# Designing a minibinder for a Vibrio SMI1/KNR4 family protein

Our target is an SMI1/KNR4 family protein from Vibrio, or possibly one domain of it.

Target sequence: MKLEELSLIERKTGIVLPKSYKQALLNYPEALVGTEAEDFHFLTDADEIISENLEVRVSGYFGEKWPEDYFIIGHNGFGDYYVISHTSTKFSVGFTDHNKMECNLFSDSLDEFVEKLLNEFEVE

Starting binder: QSKPLRISKRLIEYGKKLLEEVKDNPKQQEVLKILIKIYETILENDDPETQKELKALVKKYEKKYMKAYQ

The structures and binding effects we discuss may be plausible, but all are computed and none is measured.

## Y65L and Y69Q

We begin with Y65L and Y69Q, and the modelled interaction gets weaker. In the binder's third helix, Y65 rests against target F62, F78 and H98 and hydrogen-bonds to H98. Leucine keeps only F78. In the binder's tail, glutamine 69 stays on target F62 and picks up the H98 bond, but leaves G63. Losing aromatic surface may be the cost, though we cannot divide it between the mutations. The starting binder remains our baseline, the best design so far.

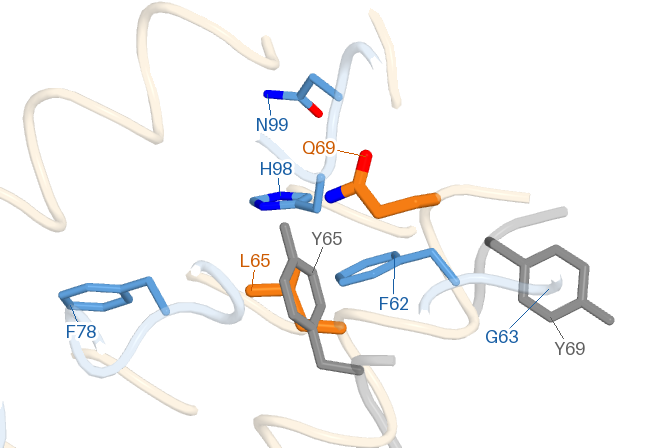
Y65L and Y69Q are shown with target F62, G63, F78, H98 and N99, with old side chains gray, new ones orange and target residues blue. Dashes in these pictures mark polar contacts in a single prediction; the text counts only contacts that most of the models share.

## Y69F

On its own, Y69F is predicted to be neutral. Phenylalanine lies against target F62 and G63 just as tyrosine does, which suggests that the hydroxyl adds little here. We keep the baseline.

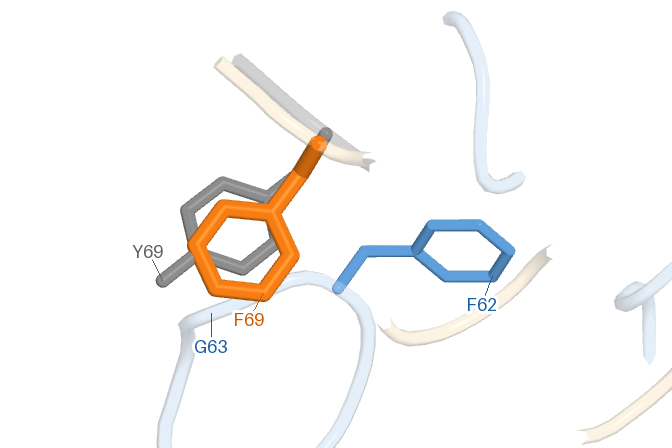
Y69F appears beside target F62 and G63.

## L5Q and R6A

With L5Q and R6A, in the binder's opening loop, the modelled interaction stays about the same. Glutamine gives up leucine's contacts with target D39 and F40. Alanine loses arginine's contact with target G34 and its backbone hydrogen bond to D39, and only grazes E36. Meanwhile, binder K55 forms a salt bridge with D39 and binder V58 reaches F40, perhaps compensating. Neither mutation is kept.

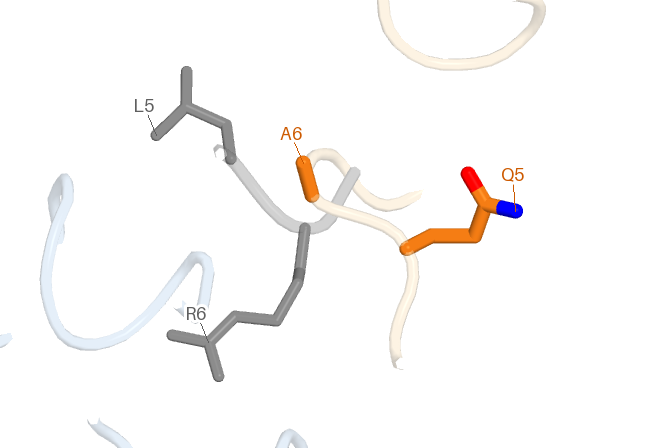
L5Q and R6A are shown with the old binder overlaid on the new pose and no target residue near enough to draw.

## M66F

M66F is predicted to be deleterious. From the third helix, methionine nestles among target Y61, F62 and Y81. Phenylalanine keeps F62 and Y81 but trades Y61 for G79. A flexible chain may fit this aromatic cluster better than a rigid ring does, so we stay with methionine.

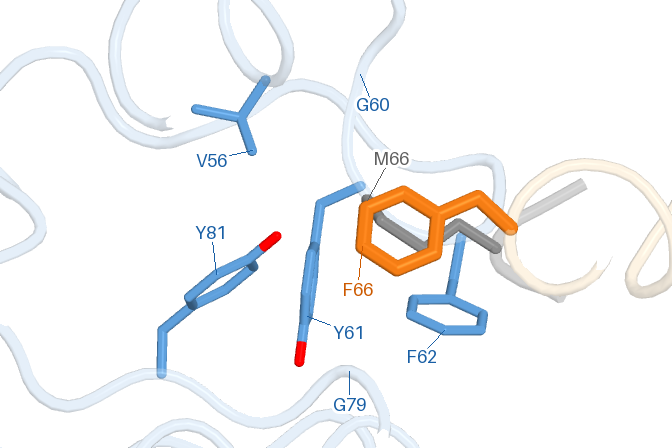
M66F is drawn among target residues including Y61, F62, G79 and Y81.

## L11H

Now we put L11H into the first helix, and the modelled interaction gets stronger. Both side chains sit against target F40 and F78, so a change of partners does not explain the gain. Histidine offers a flat ring with polar nitrogens, which could suit a spot between phenylalanines and close to target E36. This design becomes the baseline.

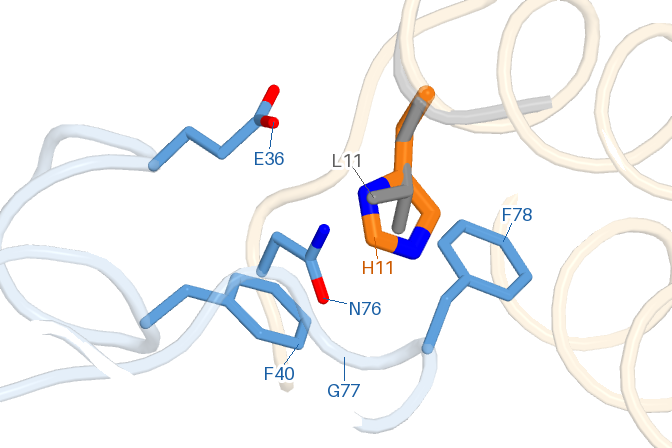
L11H is shown with target E36, F40, N76, G77 and F78.

## V22Y and L35A

Combining V22Y and L35A makes the modelled interaction much weaker. In the first helix, valine 22 only brushes target N99, whereas tyrosine contacts H98 and N99 and hydrogen-bonds to D97. But binder L18 loses target H98, and the hydrogen bonds from binder Y14 and E21 to target N76 and N99 disappear. In the second helix, alanine 35 still meets target F78, with less nonpolar surface than leucine offers. Crowding at one site or a cavity at the other could be responsible. We discard both.

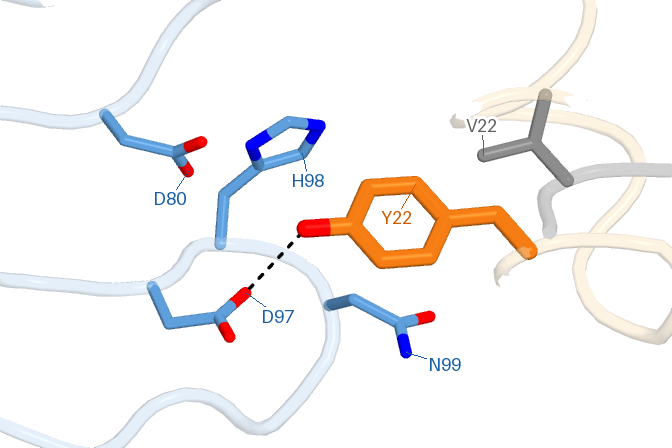
V22Y appears with target D80, D97, H98 and N99.

## V22P and Y65P

The prediction for V22P with Y65P is deleterious. Proline 22, like valine, hardly reaches target N99. Proline 65 loses target F78 and H98 and only skims F62. Proline also lacks the backbone hydrogen that a helix needs, so either mutation could distort the binder. The baseline stands.

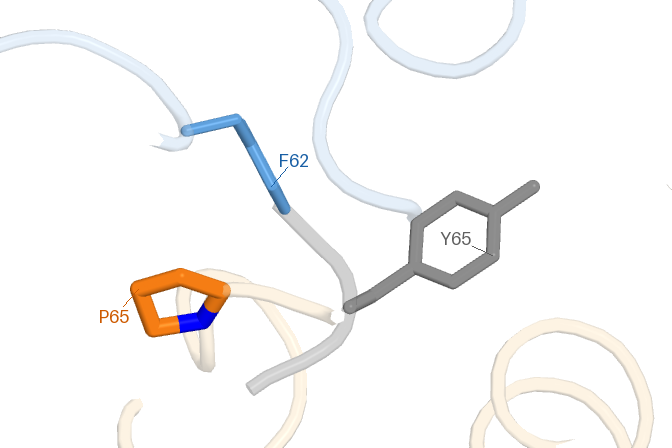
Y65P is shown near target F62, with the old binder overlaid on the new pose.

## K59T and Y65S

When we pair K59T with Y65S, the modelled interaction weakens. Threonine drops the salt bridges that K59 makes from the third helix to target E48 and E52. Serine 65 hydrogen-bonds to target H98 and the backbone of F78, but lacks the ring's packing. Keeping a bond to H98 is not enough for this pair, and we leave it behind.

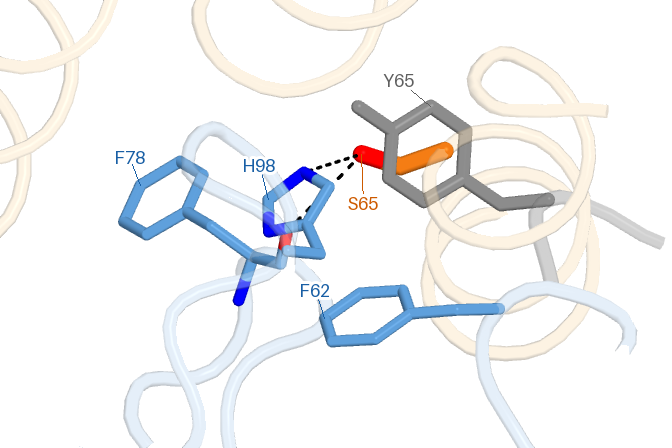
Y65S is drawn with target F62, F78 and H98.

## R10S and K59L

Together, R10S and K59L are predicted to be deleterious. In the first helix, R10 loses its salt bridge to target E120, while leucine 59 cannot replace lysine's bridges to target E48 and E52. Neither new side chain finds a lasting partner. These acidic patches probably favor positive neighbors, although we cannot say which loss matters more. We keep the arginine and the lysine.

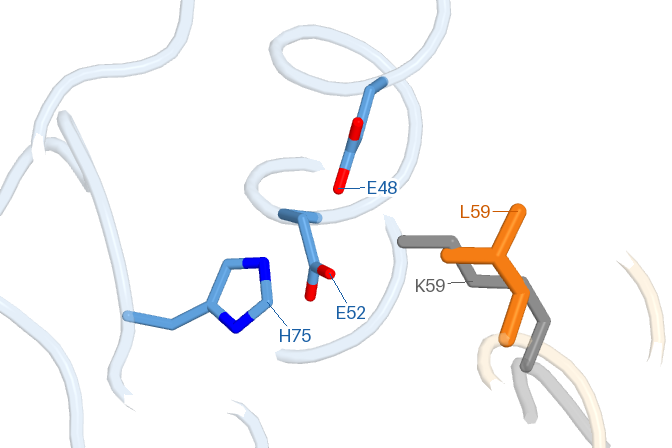
K59L appears with target E48, E52 and H75.

## L5Q

Here is L5Q alone, and the modelled interaction gets weaker. Leucine lies against target D39 and F40, while glutamine only grazes G34 and E36. A nonpolar side chain seems useful for holding the loop on F40. The earlier, neutral design also had R6A and lacked H11, and it gained contacts at D39 and F40 that do not appear here. Leucine stays.

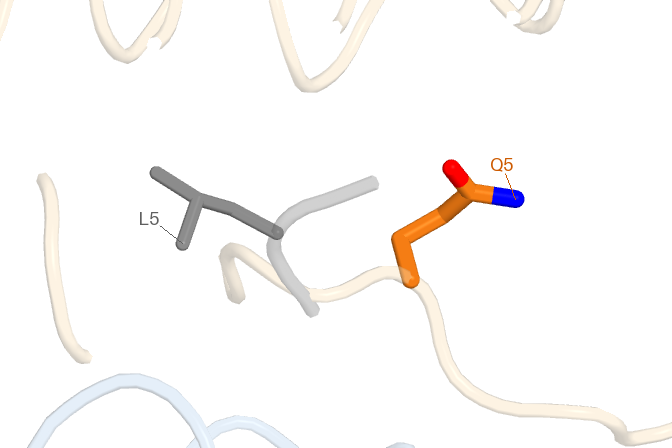
L5Q is shown with the old binder superimposed on the new pose and no target residue within drawing range.

## I7V

For I7V, further along that loop, the predicted effect is neutral. Valine is a carbon shorter than isoleucine but still reaches target F40, so either branched side chain appears adequate. The baseline keeps isoleucine.

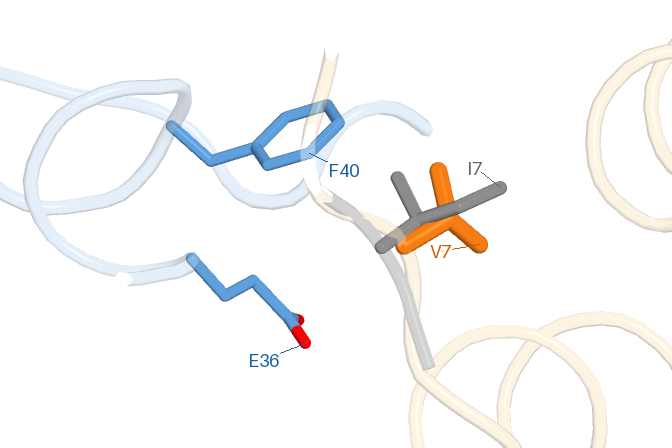
I7V is drawn beside target E36 and F40.

## Y65V

Y65V, with no accompanying mutation, weakens the modelled interaction. Valine touches target F62 and H98 but loses F78 and the hydrogen bond to H98. Notice also that binder L18 leaves H98 and binder E21 loses its bond to target N99, as happens with leucine, proline and serine at position 65. Tyrosine may therefore organize this whole corner of the interface, and we retain it.

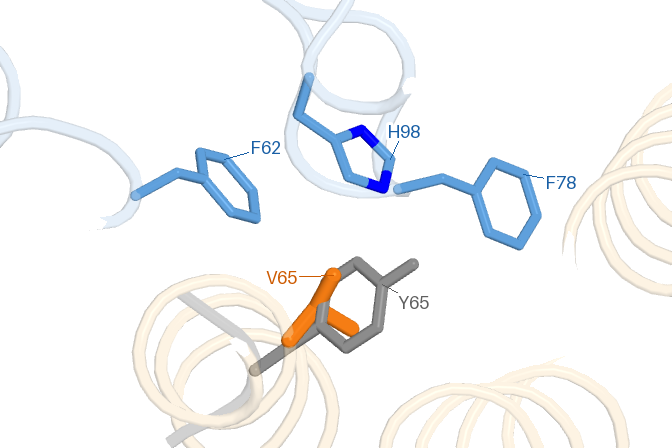
Y65V appears with target F62, F78 and H98.

## E62I and K63R

E62I with K63R, both in the third helix, is predicted to be beneficial. Binder E62 sits near target E52, a pairing of like charges. Isoleucine removes that pairing and lies against target G77. Arginine 63 keeps lysine's contact with target E55 and forms a salt bridge that lysine lacks in the current baseline, although binder K59 loses its bridge to E52. Less repulsion and better charge pairing are both plausible, and we cannot separate them. Both mutations enter the baseline.

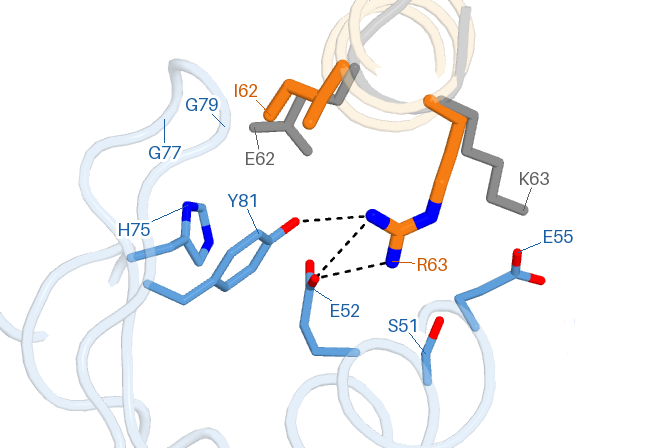
E62I and K63R are shown with target residues including E52, E55 and G77.

## L5K and E21Y

Introducing L5K and E21Y gives a weaker modelled interaction. Lysine 5 leaves target D39 and F40 and only brushes E36, and binder R6 loses its backbone bond to D39. In the first helix, tyrosine 21 touches target N99 without glutamate's hydrogen bond. The loop changes resemble those with L5Q, but either mutation may contribute. We take neither forward.

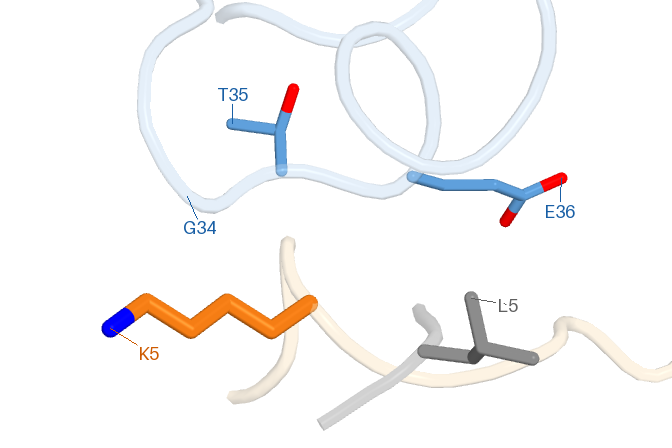
L5K is drawn near target G34, T35 and E36, with the old binder overlaid on the new pose.

## G15L

G15L, in the first helix, is predicted to be strongly deleterious. Glycine scarcely touches target F78, and leucine makes firm contact with it. But binder L32 and L35 both lose F78, and binder Y14 loses its hydrogen bond to target N76. The likely reading is that glycine leaves room for the F78 ring, and leucine fills that room. We keep glycine.

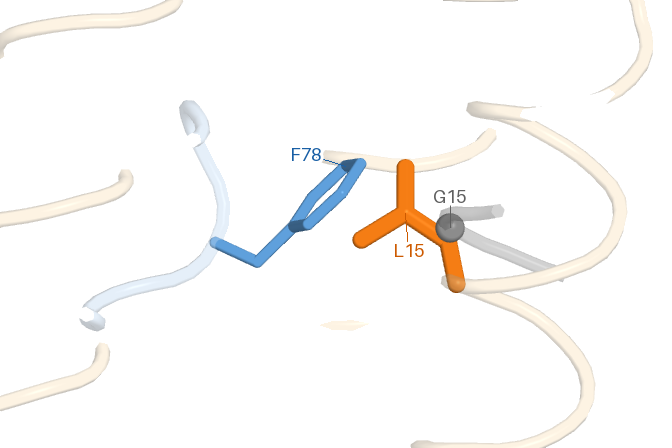
G15L appears beside target F78.

## K17E and K67E

With K17E in the first helix and K67E in the third, the modelled interaction gets stronger. Neither position holds a steady contact with the target, before or after. What changes is binder R63, which now touches target S59 and hydrogen-bonds to the backbone of G60. The effect may be indirect, since adding negative charge against an acidic target has no obvious advantage. We adopt both mutations as the new baseline.

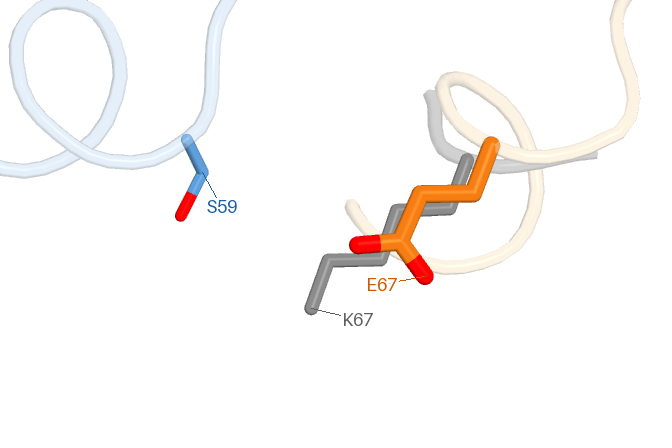
K67E is shown with target S59.

## Q1M and Y14E

The pair Q1M and Y14E is predicted to be deleterious. At the binder's N-terminus, neither glutamine nor methionine engages the target. In the first helix, Y14 lies against target F78, which glutamate hardly reaches. Replacing a ring with a negative charge near F78 and target D80 is the likelier cause, though it is not isolated. The baseline is unchanged.

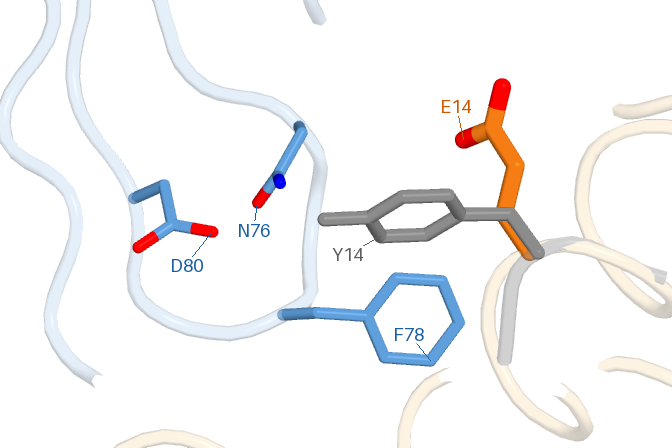
Y14E is drawn with target N76, F78 and D80.

## L32M

Under L32M, in the second helix, the modelled interaction becomes weaker. Methionine still contacts target F78, but binder Y65 no longer does. Leucine's branched shape may better preserve the arrangement around that ring, so we keep it.

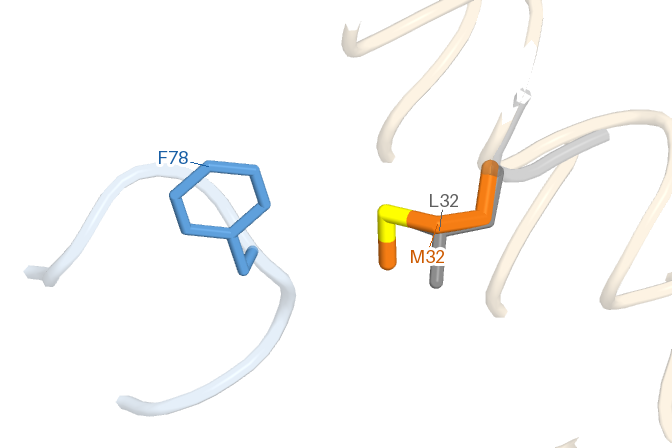
L32M appears next to target F78.

## What this target wants from a binder

Our best design carries L11H, K17E, E62I, K63R and K67E. Its predicted interaction is much stronger than that of the starting binder, and its interface is modelled with confidence.

Final binder: QSKPLRISKRHIEYGKELLEEVKDNPKQQEVLKILIKIYETILENDDPETQKELKALVKKYIRKYMEAYQ

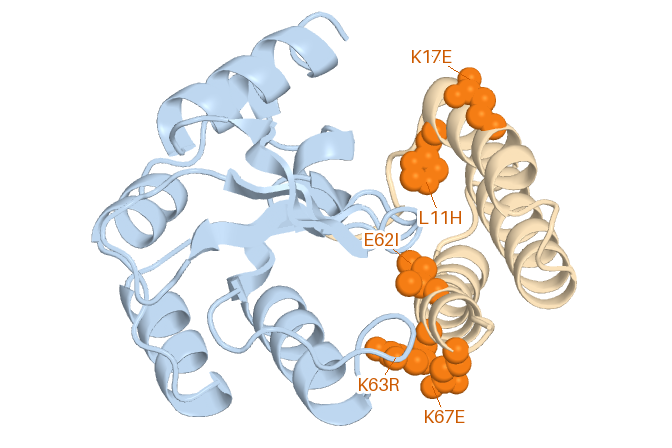
The whole final complex shows the target in pale blue, the binder in pale orange and the side chains that differ from the start as orange spheres.

Above all, the predictions favor a close fit around target F78. Binder H11, Y14, L18, L32, L35, Y39 and Y65 surround it with rings and leucines, while G15 appears to leave it space. At position 11, histidine is preferred to leucine, and in the final model it also hydrogen-bonds to target E36.

Target F40 calls for nonpolar partners in the binder's loop: leucine at 5, and isoleucine or valine at 7. Nearby, binder R6 and S8 hydrogen-bond to target D39 and E36. Around target F62, the models favor tyrosine at binder position 65, which also bonds to target H98, flexible methionine at 66, and either tyrosine or phenylalanine at 69.

Along the target's acidic helix, they favor positive binder residues, with K59 paired with target E52 in the final model and R63 with target E55, and uncharged I62 in place of a glutamate. Binder E17 and E67 are favored as a pair, for reasons that remain uncertain.

The predictions argue against bulk at binder position 15, smaller side chains at 65, and removing the charges at 10 and 59 together. They also warn us that a new contact can come at the expense of those its neighbors already make.